# A minibinder for a pyridoxamine 5'-phosphate oxidase family protein

The starting design is a 64-residue minibinder that lays four helices and their connecting loops against its target, a bacterial pyridoxamine 5'-phosphate oxidase family protein.

Target sequence: MDLRDYFESTEGIGVLGTADAEGKVDLAIYARPHVVDDESVALIMSDRTSHDNIAANPHAAYLFVEAGKGYKGKRLYLTRTHEETDPERIEAVRRRSRKGHDRGDAPKFLVHFKVDNVRSLVGD

Starting design: GSLIDKFIDDDDDELEDQLKKFDPDKLLAILLEYADVFSGSPELRRLVIANAEAIRRAIKEFQQ

The predicted pose of the binder on its target:
């Protein structure tokens, strides 16, 4: 199953690990990434620590833990390539808007990553 | 808002649906297994573990 089909058909929780220039790690919860092509994904990021970190240190790891029993999932090793800030582009990518909420004026970033490696969550 | 909002960088409603039913102890177990992968020193490892435990607590609170 290719990566796009996997993330579009699989429920779970993602955790993105990022680090600053000194290697101080931050862990944050993210939804499933948007698979752009065979070698790249994108995340909608807020103006928070994860975004600050990848500006200073482009390397990230994304752990996806599948819903249900067992320890199934994937580890994605990522390198930031570029970002988009156009609100129309971000909304075109978003899977679901929050119910009953205004999005407000808080900045959002569609951050693109090269997928350096994909591994099973447990094993290999 | 809730404590979990400190750890969510995405505003997808599907994510919140998943968080309501996800096993927070399973998530913590996974993060602890990979704490050495995320850190390069004992001090940084301690911070990663604290971050992972805080995420678990936030998910449990969100589910109540």
């Amino acid at each position: 199953m290719d990566l796009r089909d996997y993330f579009e058909s699989t429920e779970g929780i993602g955790v993105l690990g990022t680090a600053d220039a000194e290697g101080k790690v931050d862990l944050a919860i993210y939804a499933r990434p948007h698979v752009v092509d065979d070698e790249s994904v994108a995340l909608i990021m807020s103006d928070r620590t994860s975004h600050d970190n990848i500006a200073a240190n482009p390397h990230a790891a994304y752990l996806f833990v599948e819903a249900g029993k067992g320890y199934k999932g994937k580890r994605l090793y990522l390198t930031r390539t570029h970002e988009e800030t156009d609100p129309e582009r971000i909304e075109a990518v978003r899977r679901r808007s929050r119910k009953g909420h205004d999005r407000g004026d808080a900045p959002k970033f569609l951050v693109h990553f090269k997928v350096d490696n994909v591994r099973s969550l447990v094993g290999d | 808002g809730s404590l979990i909002d400190k750890f969510i960088d995405d505003d997808d409603d599907e994510l919140e649906d998943q968080l309501k039913k996800f096993d927070p102890d399973k998530l913590l177990a996974i993060l602890l297994e990979y704490a050495d992968v995320f850190s390069g020193s004992p001090e940084l490892r301690r911070l990663v573990i604290a971050n992972a435990e805080a995420i678990r607590r936030a998910i449990k609170e969100f589910q109540q």

The binder's first loop follows target Ile29 and Tyr30, with binder Asp9 forming a salt bridge to target Arg48. Helix 2 meets charged target loops, while helices 3 and 4 cover a largely hydrophobic sheet that includes target Val15, Leu27, Leu63 and Val65. All structures and all effects of replacements are computed predictions rather than measurements. Each candidate is made from the best design so far, the current lead.

1. The variant with aspartate 13 to proline, leucine 19 to phenylalanine and valine 48 to isoleucine is predicted to bind far less tightly than the starting design. Binder Pro13 keeps target Arg96 but loses Arg98, Phe19 adds target Ile29, and Ile48 only grazes target Val25 and Leu27. Proline may distort the start of helix 2, though its effect is not isolated.

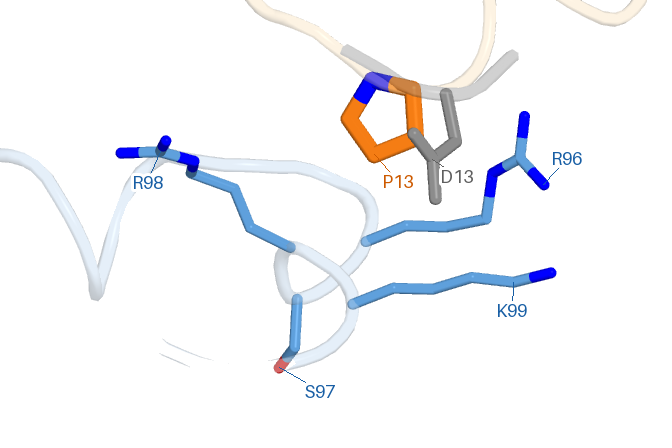
Aspartate 13 to proline, with the old side chain gray, the new one orange, and target Arg96 to Lys99 blue. Each close-up shows one of several predicted models, with close polar atoms joined by dashes; some don't hold up in repeat predictions, and the text doesn't count them.

2. With aspartate 9 to isoleucine, leucine 15 to isoleucine and asparagine 51 to valine, predicted affinity falls sharply. Binder position 9 loses its salt bridge to target Arg48 and its hydrogen bonds, position 15 loses target Ile29, and position 51 stops bonding to the backbone of target Leu27. Hydrocarbon side chains cannot satisfy polar partners, which probably contributes.

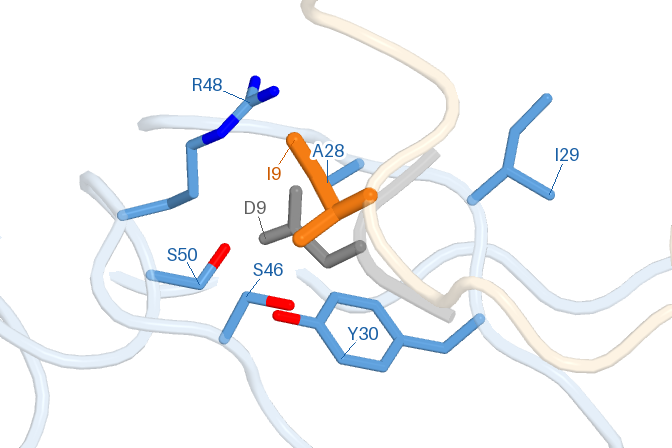
Aspartate 9 to isoleucine, near target Tyr30, Arg48 and Ser50.

3. Next come isoleucine 8 to glutamate, aspartate 10 to tyrosine and lysine 26 to glutamine. Predicted affinity: much worse. In the current lead, these binder residues touch target Ile29, Tyr30 and Tyr71, respectively. The candidate cannot be placed reliably on the target, so there are no new contacts to explain the drop.

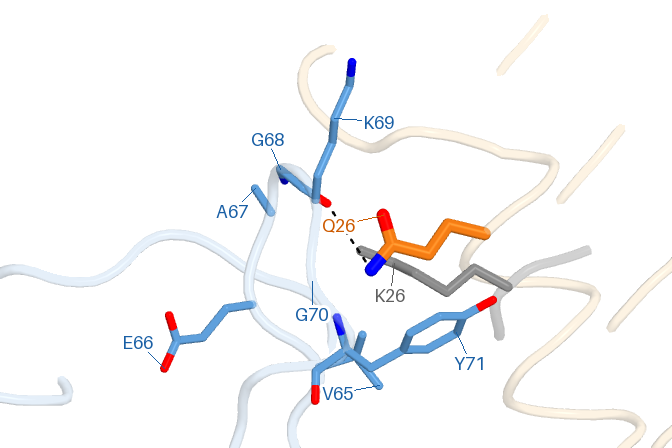
Lysine 26 to glutamine, beside target Val65 to Tyr71.

4. The variant with lysine 21 to asparagine and isoleucine 55 to valine is expected to bind far less tightly than the current lead. Binder Asn21 gives up a salt bridge to target Glu11, and the shorter Val55 keeps target Ile29 but misses Leu27. Binder Phe38 and Leu44 also lose contacts, suggesting a looser fit along the sheet.

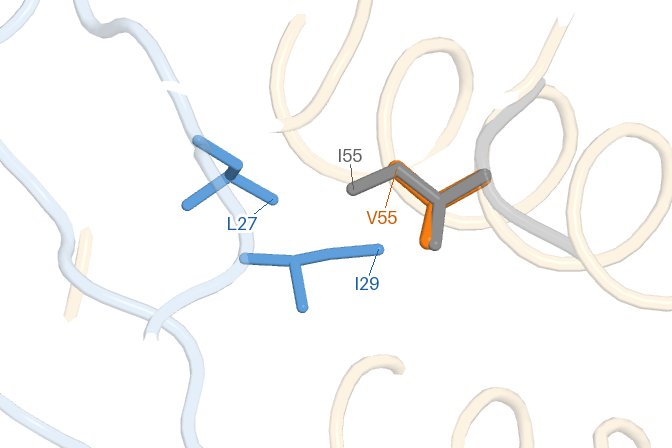
Isoleucine 55 to valine, with target Leu27 and Ile29.

5. With tyrosine 34 to asparagine, predicted affinity rises, and this candidate becomes the current lead. Binder Tyr34 lies against target Arg75 and hydrogen-bonds to the backbone of Leu121, whereas Asn34 rests on target Leu63. The binder's first loop also rearranges. This lone replacement earns the credit, perhaps because a smaller side chain lets helix 3 settle better.

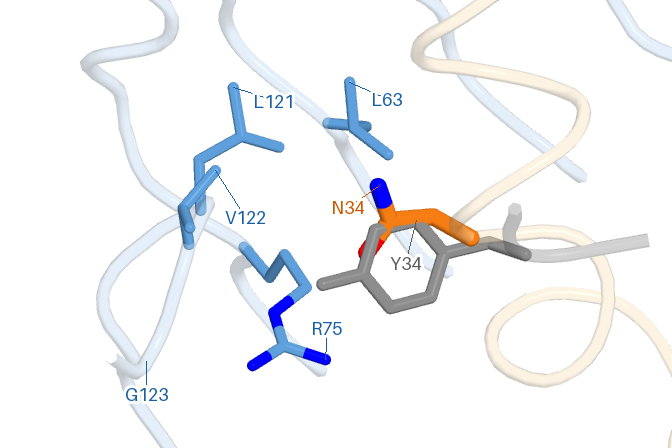
Tyrosine 34 to asparagine, among target Leu63, Arg75 and Leu121.

6. Next is leucine 32 to isoleucine. Predicted affinity: worse. Neither side chain has a lasting contact with the target, yet the binder's first loop reverts toward its starting contacts, and binder Lys6 loses a salt bridge to target Asp26. The effect seems indirect, possibly because isoleucine, branched close to the backbone, suits a helix less well.

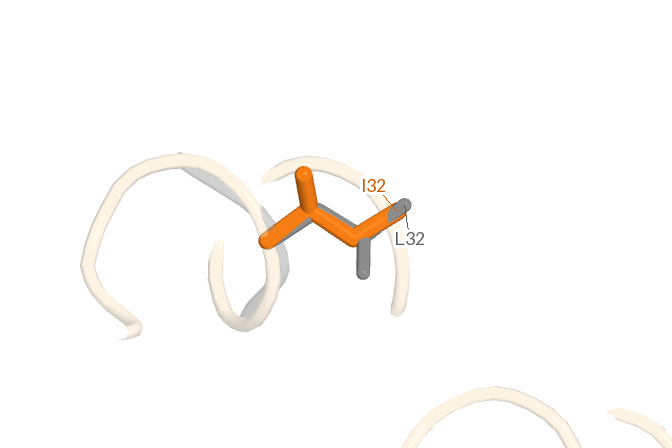
Leucine 32 to isoleucine, with no target residue near enough to draw.

7. The variant with isoleucine 8 to valine, leucine 44 to glycine and asparagine 51 to glutamine is predicted to bind more tightly, and becomes the current lead. Binder position 8 shifts from target Tyr30 to Ile29, and binder Phe7 regains backbone pairing with that residue. Gly44 leaves target Gly23, while Gln51 preserves hydrogen bonds to the backbone of target Val25 and Leu27. A better-seated loop may help, but no single replacement can be credited.

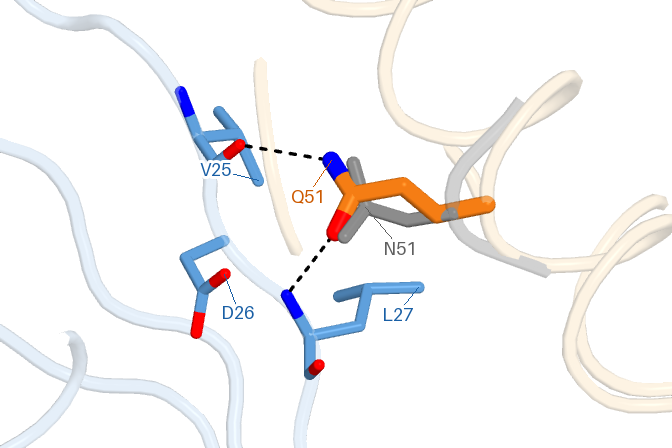
Asparagine 51 to glutamine, along target Val25, Asp26 and Leu27.

8. With glutamate 16 to leucine, asparagine 34 to phenylalanine and glycine 44 to asparagine, predicted affinity falls. Binder Leu16 brushes target His101, Phe34 adds target Arg75 and Leu121, and Asn44 bonds to the backbone of target Gly23 and Val25. These gains do not explain the decline, though it agrees with candidate 5 in disfavoring a ring at position 34.

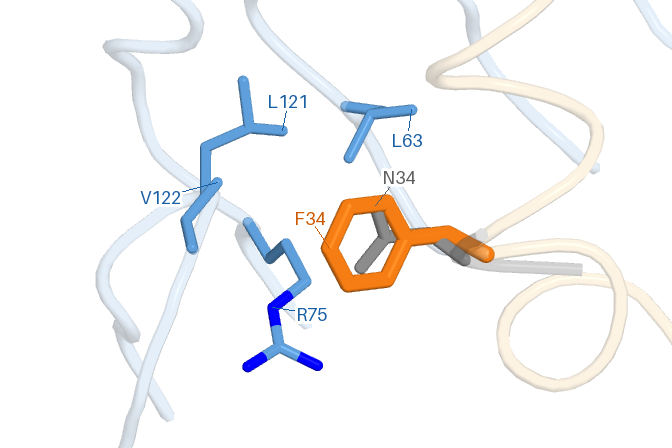
Asparagine 34 to phenylalanine, facing target Leu63, Arg75 and Leu121.

9. This candidate carries aspartate 9 to asparagine, lysine 21 to tyrosine and phenylalanine 38 to leucine. Computed affinity: worse. Binder Asn9 hydrogen-bonds well but cannot form the salt bridge to target Arg48, and Leu38 loses target Gly17 and Ala61. Binder position 21 has no stable contact before or after. Either the lost charge or the reduced coverage could be responsible.

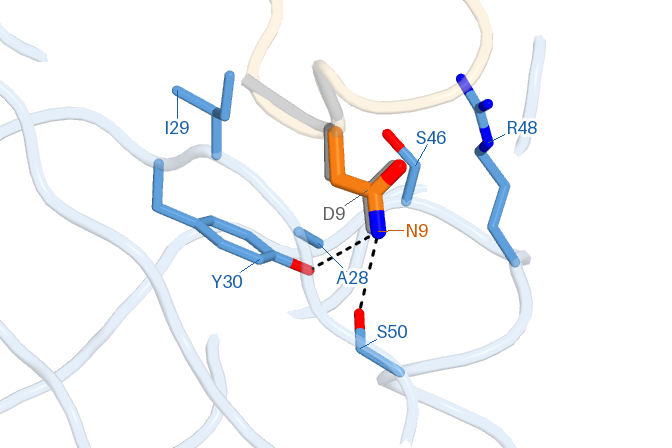
Aspartate 9 to asparagine, near target Tyr30, Ser46 and Arg48.

10. The variant with isoleucine 4 to valine, aspartate 11 to serine and leucine 19 to phenylalanine is expected to bind about as well as the current lead, and is not kept. Binder Val4 loses a faint contact, Ser11 trades salt bridges with target Arg94 and Lys108 for a backbone hydrogen bond to Arg96, and Phe19 again adds target Ile29. Those bridges look dispensable, and Phe19 now seems a less likely cause of the drop in candidate 1.

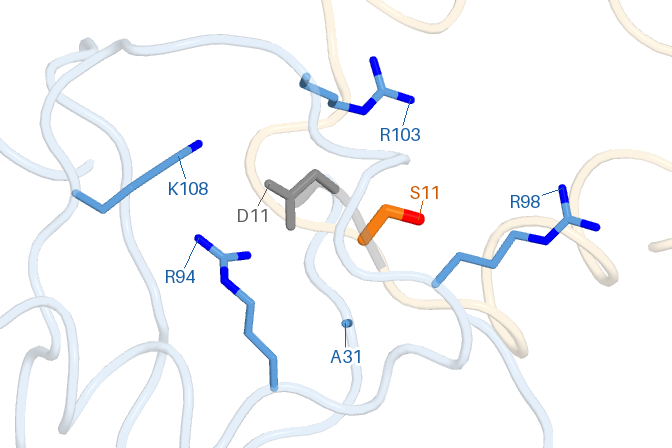
Aspartate 11 to serine, with target Arg94, Arg103 and Lys108.

11. With glycine 44 to methionine, leucine 47 to valine and isoleucine 55 to threonine, modelled affinity falls. Binder Met44 reaches target Gly23 and Lys24, but Val47 loses that lysine, and Thr55 moves from target Leu27 to Ile29. The first loop's backbone pairing also shifts. Shorter side chains at 47 and 55 may seat helix 4 less well.

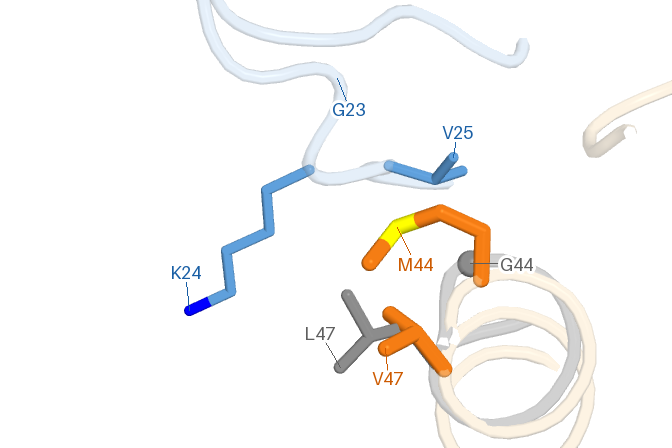
Glycine 44 to methionine and leucine 47 to valine, beside target Gly23, Lys24 and Val25.

12. Here the replacements are leucine 27 to isoleucine, phenylalanine 38 to asparagine and leucine 47 to lysine. Predicted affinity: much worse. Binder Ile27 meets target Ile13 and Val65, and Lys47 moves from target Lys24 to Val25. Binder Asn38 keeps only target Gly17, abandoning Leu27, Ala61 and Leu63. Losing the ring over this hydrophobic patch is a plausible cause.

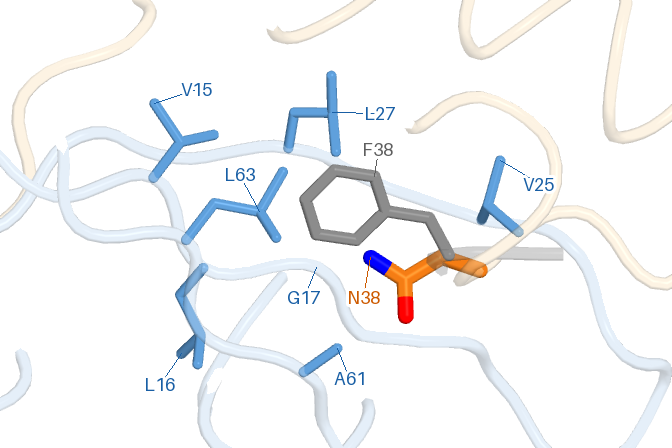
Phenylalanine 38 to asparagine, over target Gly17, Leu27, Ala61 and Leu63.

13. The leucine 15 to valine variant is predicted to bind about as well as the current lead, which stays. Binder Val15 retains target Ala31 but no longer reaches Ile29 or Tyr30, while binder Lys21 regains its salt bridge to target Glu11. Leucine's extra reach appears either unimportant or readily offset.

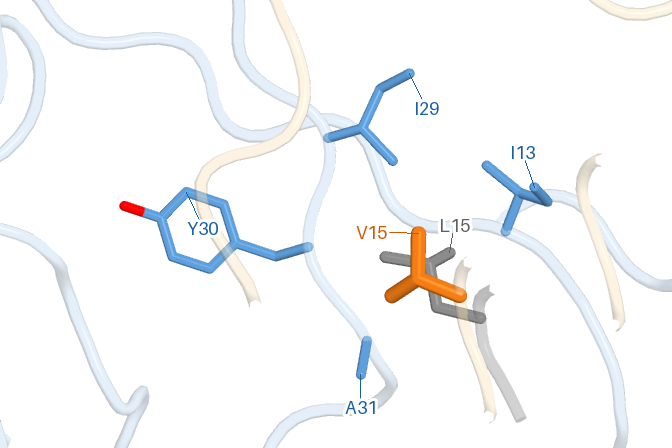
Leucine 15 to valine, near target Ile29, Tyr30 and Ala31.

14. With aspartate 11 to tyrosine and isoleucine 30 to alanine, predicted affinity rises, making this the current lead. Binder Tyr11 exchanges salt bridges to target Arg94 and Lys108 for contact with Arg103. Binder Ala30 keeps target Val65 but loses Leu63, Tyr71 and Leu121, while binder Lys26 and Leu27 close onto that valine. Less bulk may let helix 3 sit closer, although an aromatic ring against arginine could also contribute.

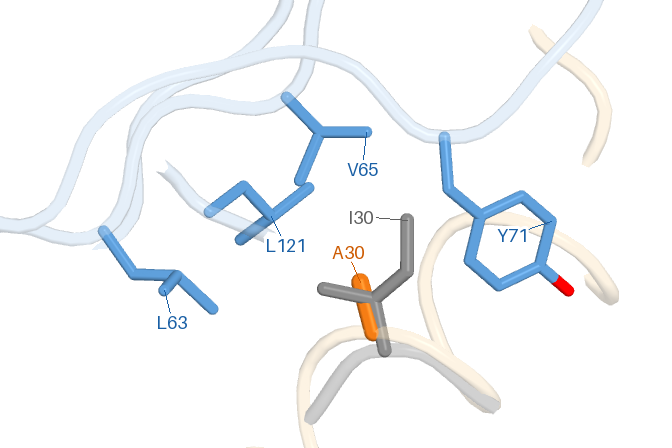
Isoleucine 30 to alanine, among target Leu63, Val65, Tyr71 and Leu121.

15. Next come glutamate 14 to arginine and lysine 26 to asparagine. Predicted affinity: about the same, so the current lead stays. Binder position 14 lies between target Glu11 and Arg32, so reversing its charge probably swaps one repulsion for another. Binder Asn26 keeps target Tyr71 but loses hydrogen bonds to the backbone of Glu66, Gly68 and Gly70, at no evident net cost.

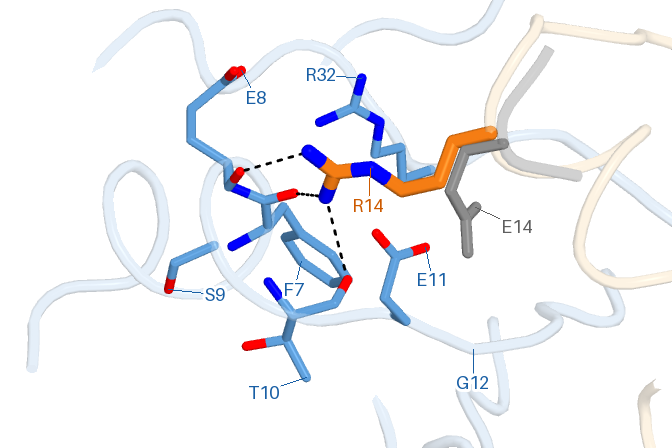
Glutamate 14 to arginine, with target Phe7 to Gly12 and Arg32.

16. The variant with aspartate 12 to tyrosine, asparagine 34 to tryptophan and leucine 47 to glycine is expected to bind far less tightly. Binder Tyr12 loses a salt bridge to target Arg95, and Gly47 loses target Lys24. Binder Trp34 spreads onto target Ala61, Tyr62 and Tyr77 but drops the hydrogen bond to Arg75. Bulk at 34 again accompanies a decline, though glycine may also weaken helix 4.

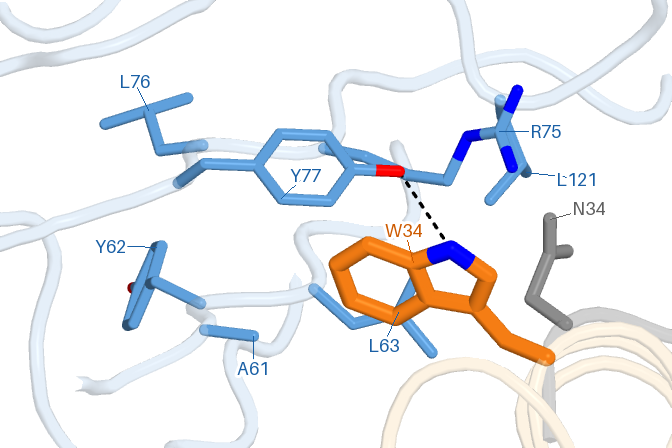
Asparagine 34 to tryptophan, facing target Leu63, Arg75 and Tyr77.

17. With lysine 6 to glutamate, aspartate 13 to asparagine and phenylalanine 38 to tryptophan, predicted affinity stays about where it is, and the current lead remains. Binder position 6 still bonds to target Arg48 through its own backbone, and Asn13 loses only the salt bridge to target Arg98. Binder Trp38 covers phenylalanine's patch plus target Val15 and Val25, so this site seems to accept a larger ring.

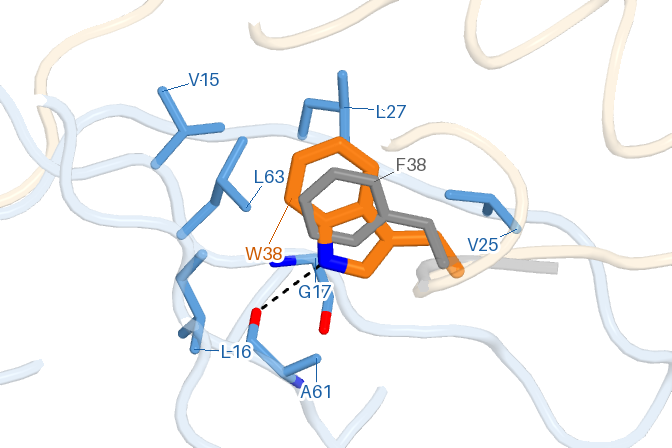
Phenylalanine 38 to tryptophan, over target Val15, Leu27, Ala61 and Leu63.

18. This candidate carries aspartate 12 to proline. Predicted affinity: roughly maintained, and the replacement is not kept. Binder Pro12 still lies against target Ala31 and Arg95, without the salt bridge. That bridge therefore looks optional, and its loss alone is unlikely to explain candidate 16.

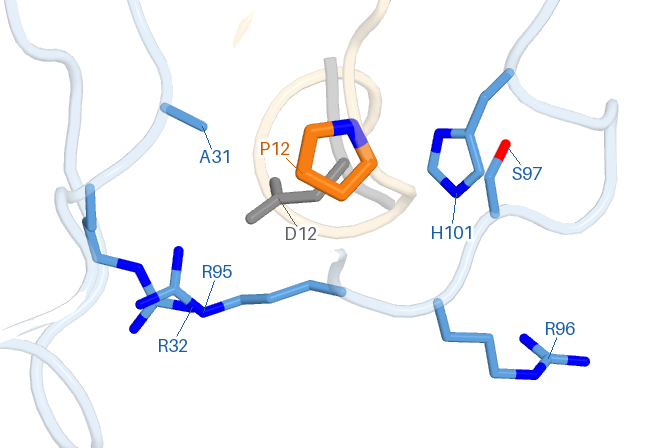
Aspartate 12 to proline, near target Ala31 and Arg95.

The best design overall is candidate 14, predicted to bind far better than the start and with a confidently modelled interface. It carries isoleucine 8 to valine, aspartate 11 to tyrosine, isoleucine 30 to alanine, tyrosine 34 to asparagine, leucine 44 to glycine and asparagine 51 to glutamine.

Final design: GSLIDKFVDDYDDELEDQLKKFDPDKLLAALLENADVFSGSPEGRRLVIAQAEAIRRAIKEFQQ

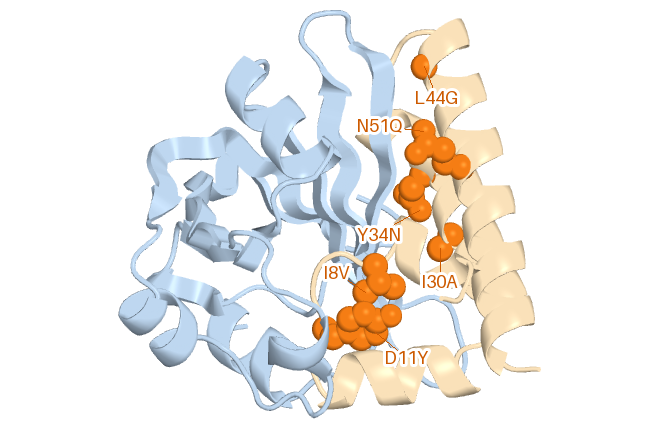
The final complex, with the target pale blue, the binder pale orange and side chains that differ from the start as orange spheres.

For this target, the predictions favor a polar loop beside a snug hydrophobic face. In the loop, they favor aspartate at binder position 9, paired with target Arg48. Over the sheet, they favor a large aromatic at binder position 38, leucine at 47, isoleucine at 55, and an amide at 51 that can bond to the target's backbone. Small side chains appear to suit binder positions 30, 34 and 44, although only the gain from Asn34 is isolated; the other preferences are inferred from combined replacements.

The predictions argue against aromatic rings at binder position 34, removing the charge at 9, shrinking 38, 47 or 55, and isoleucine at 32. Salt bridges from binder positions 11 to 14 appear individually expendable, and extra contacts are no guarantee of higher predicted affinity.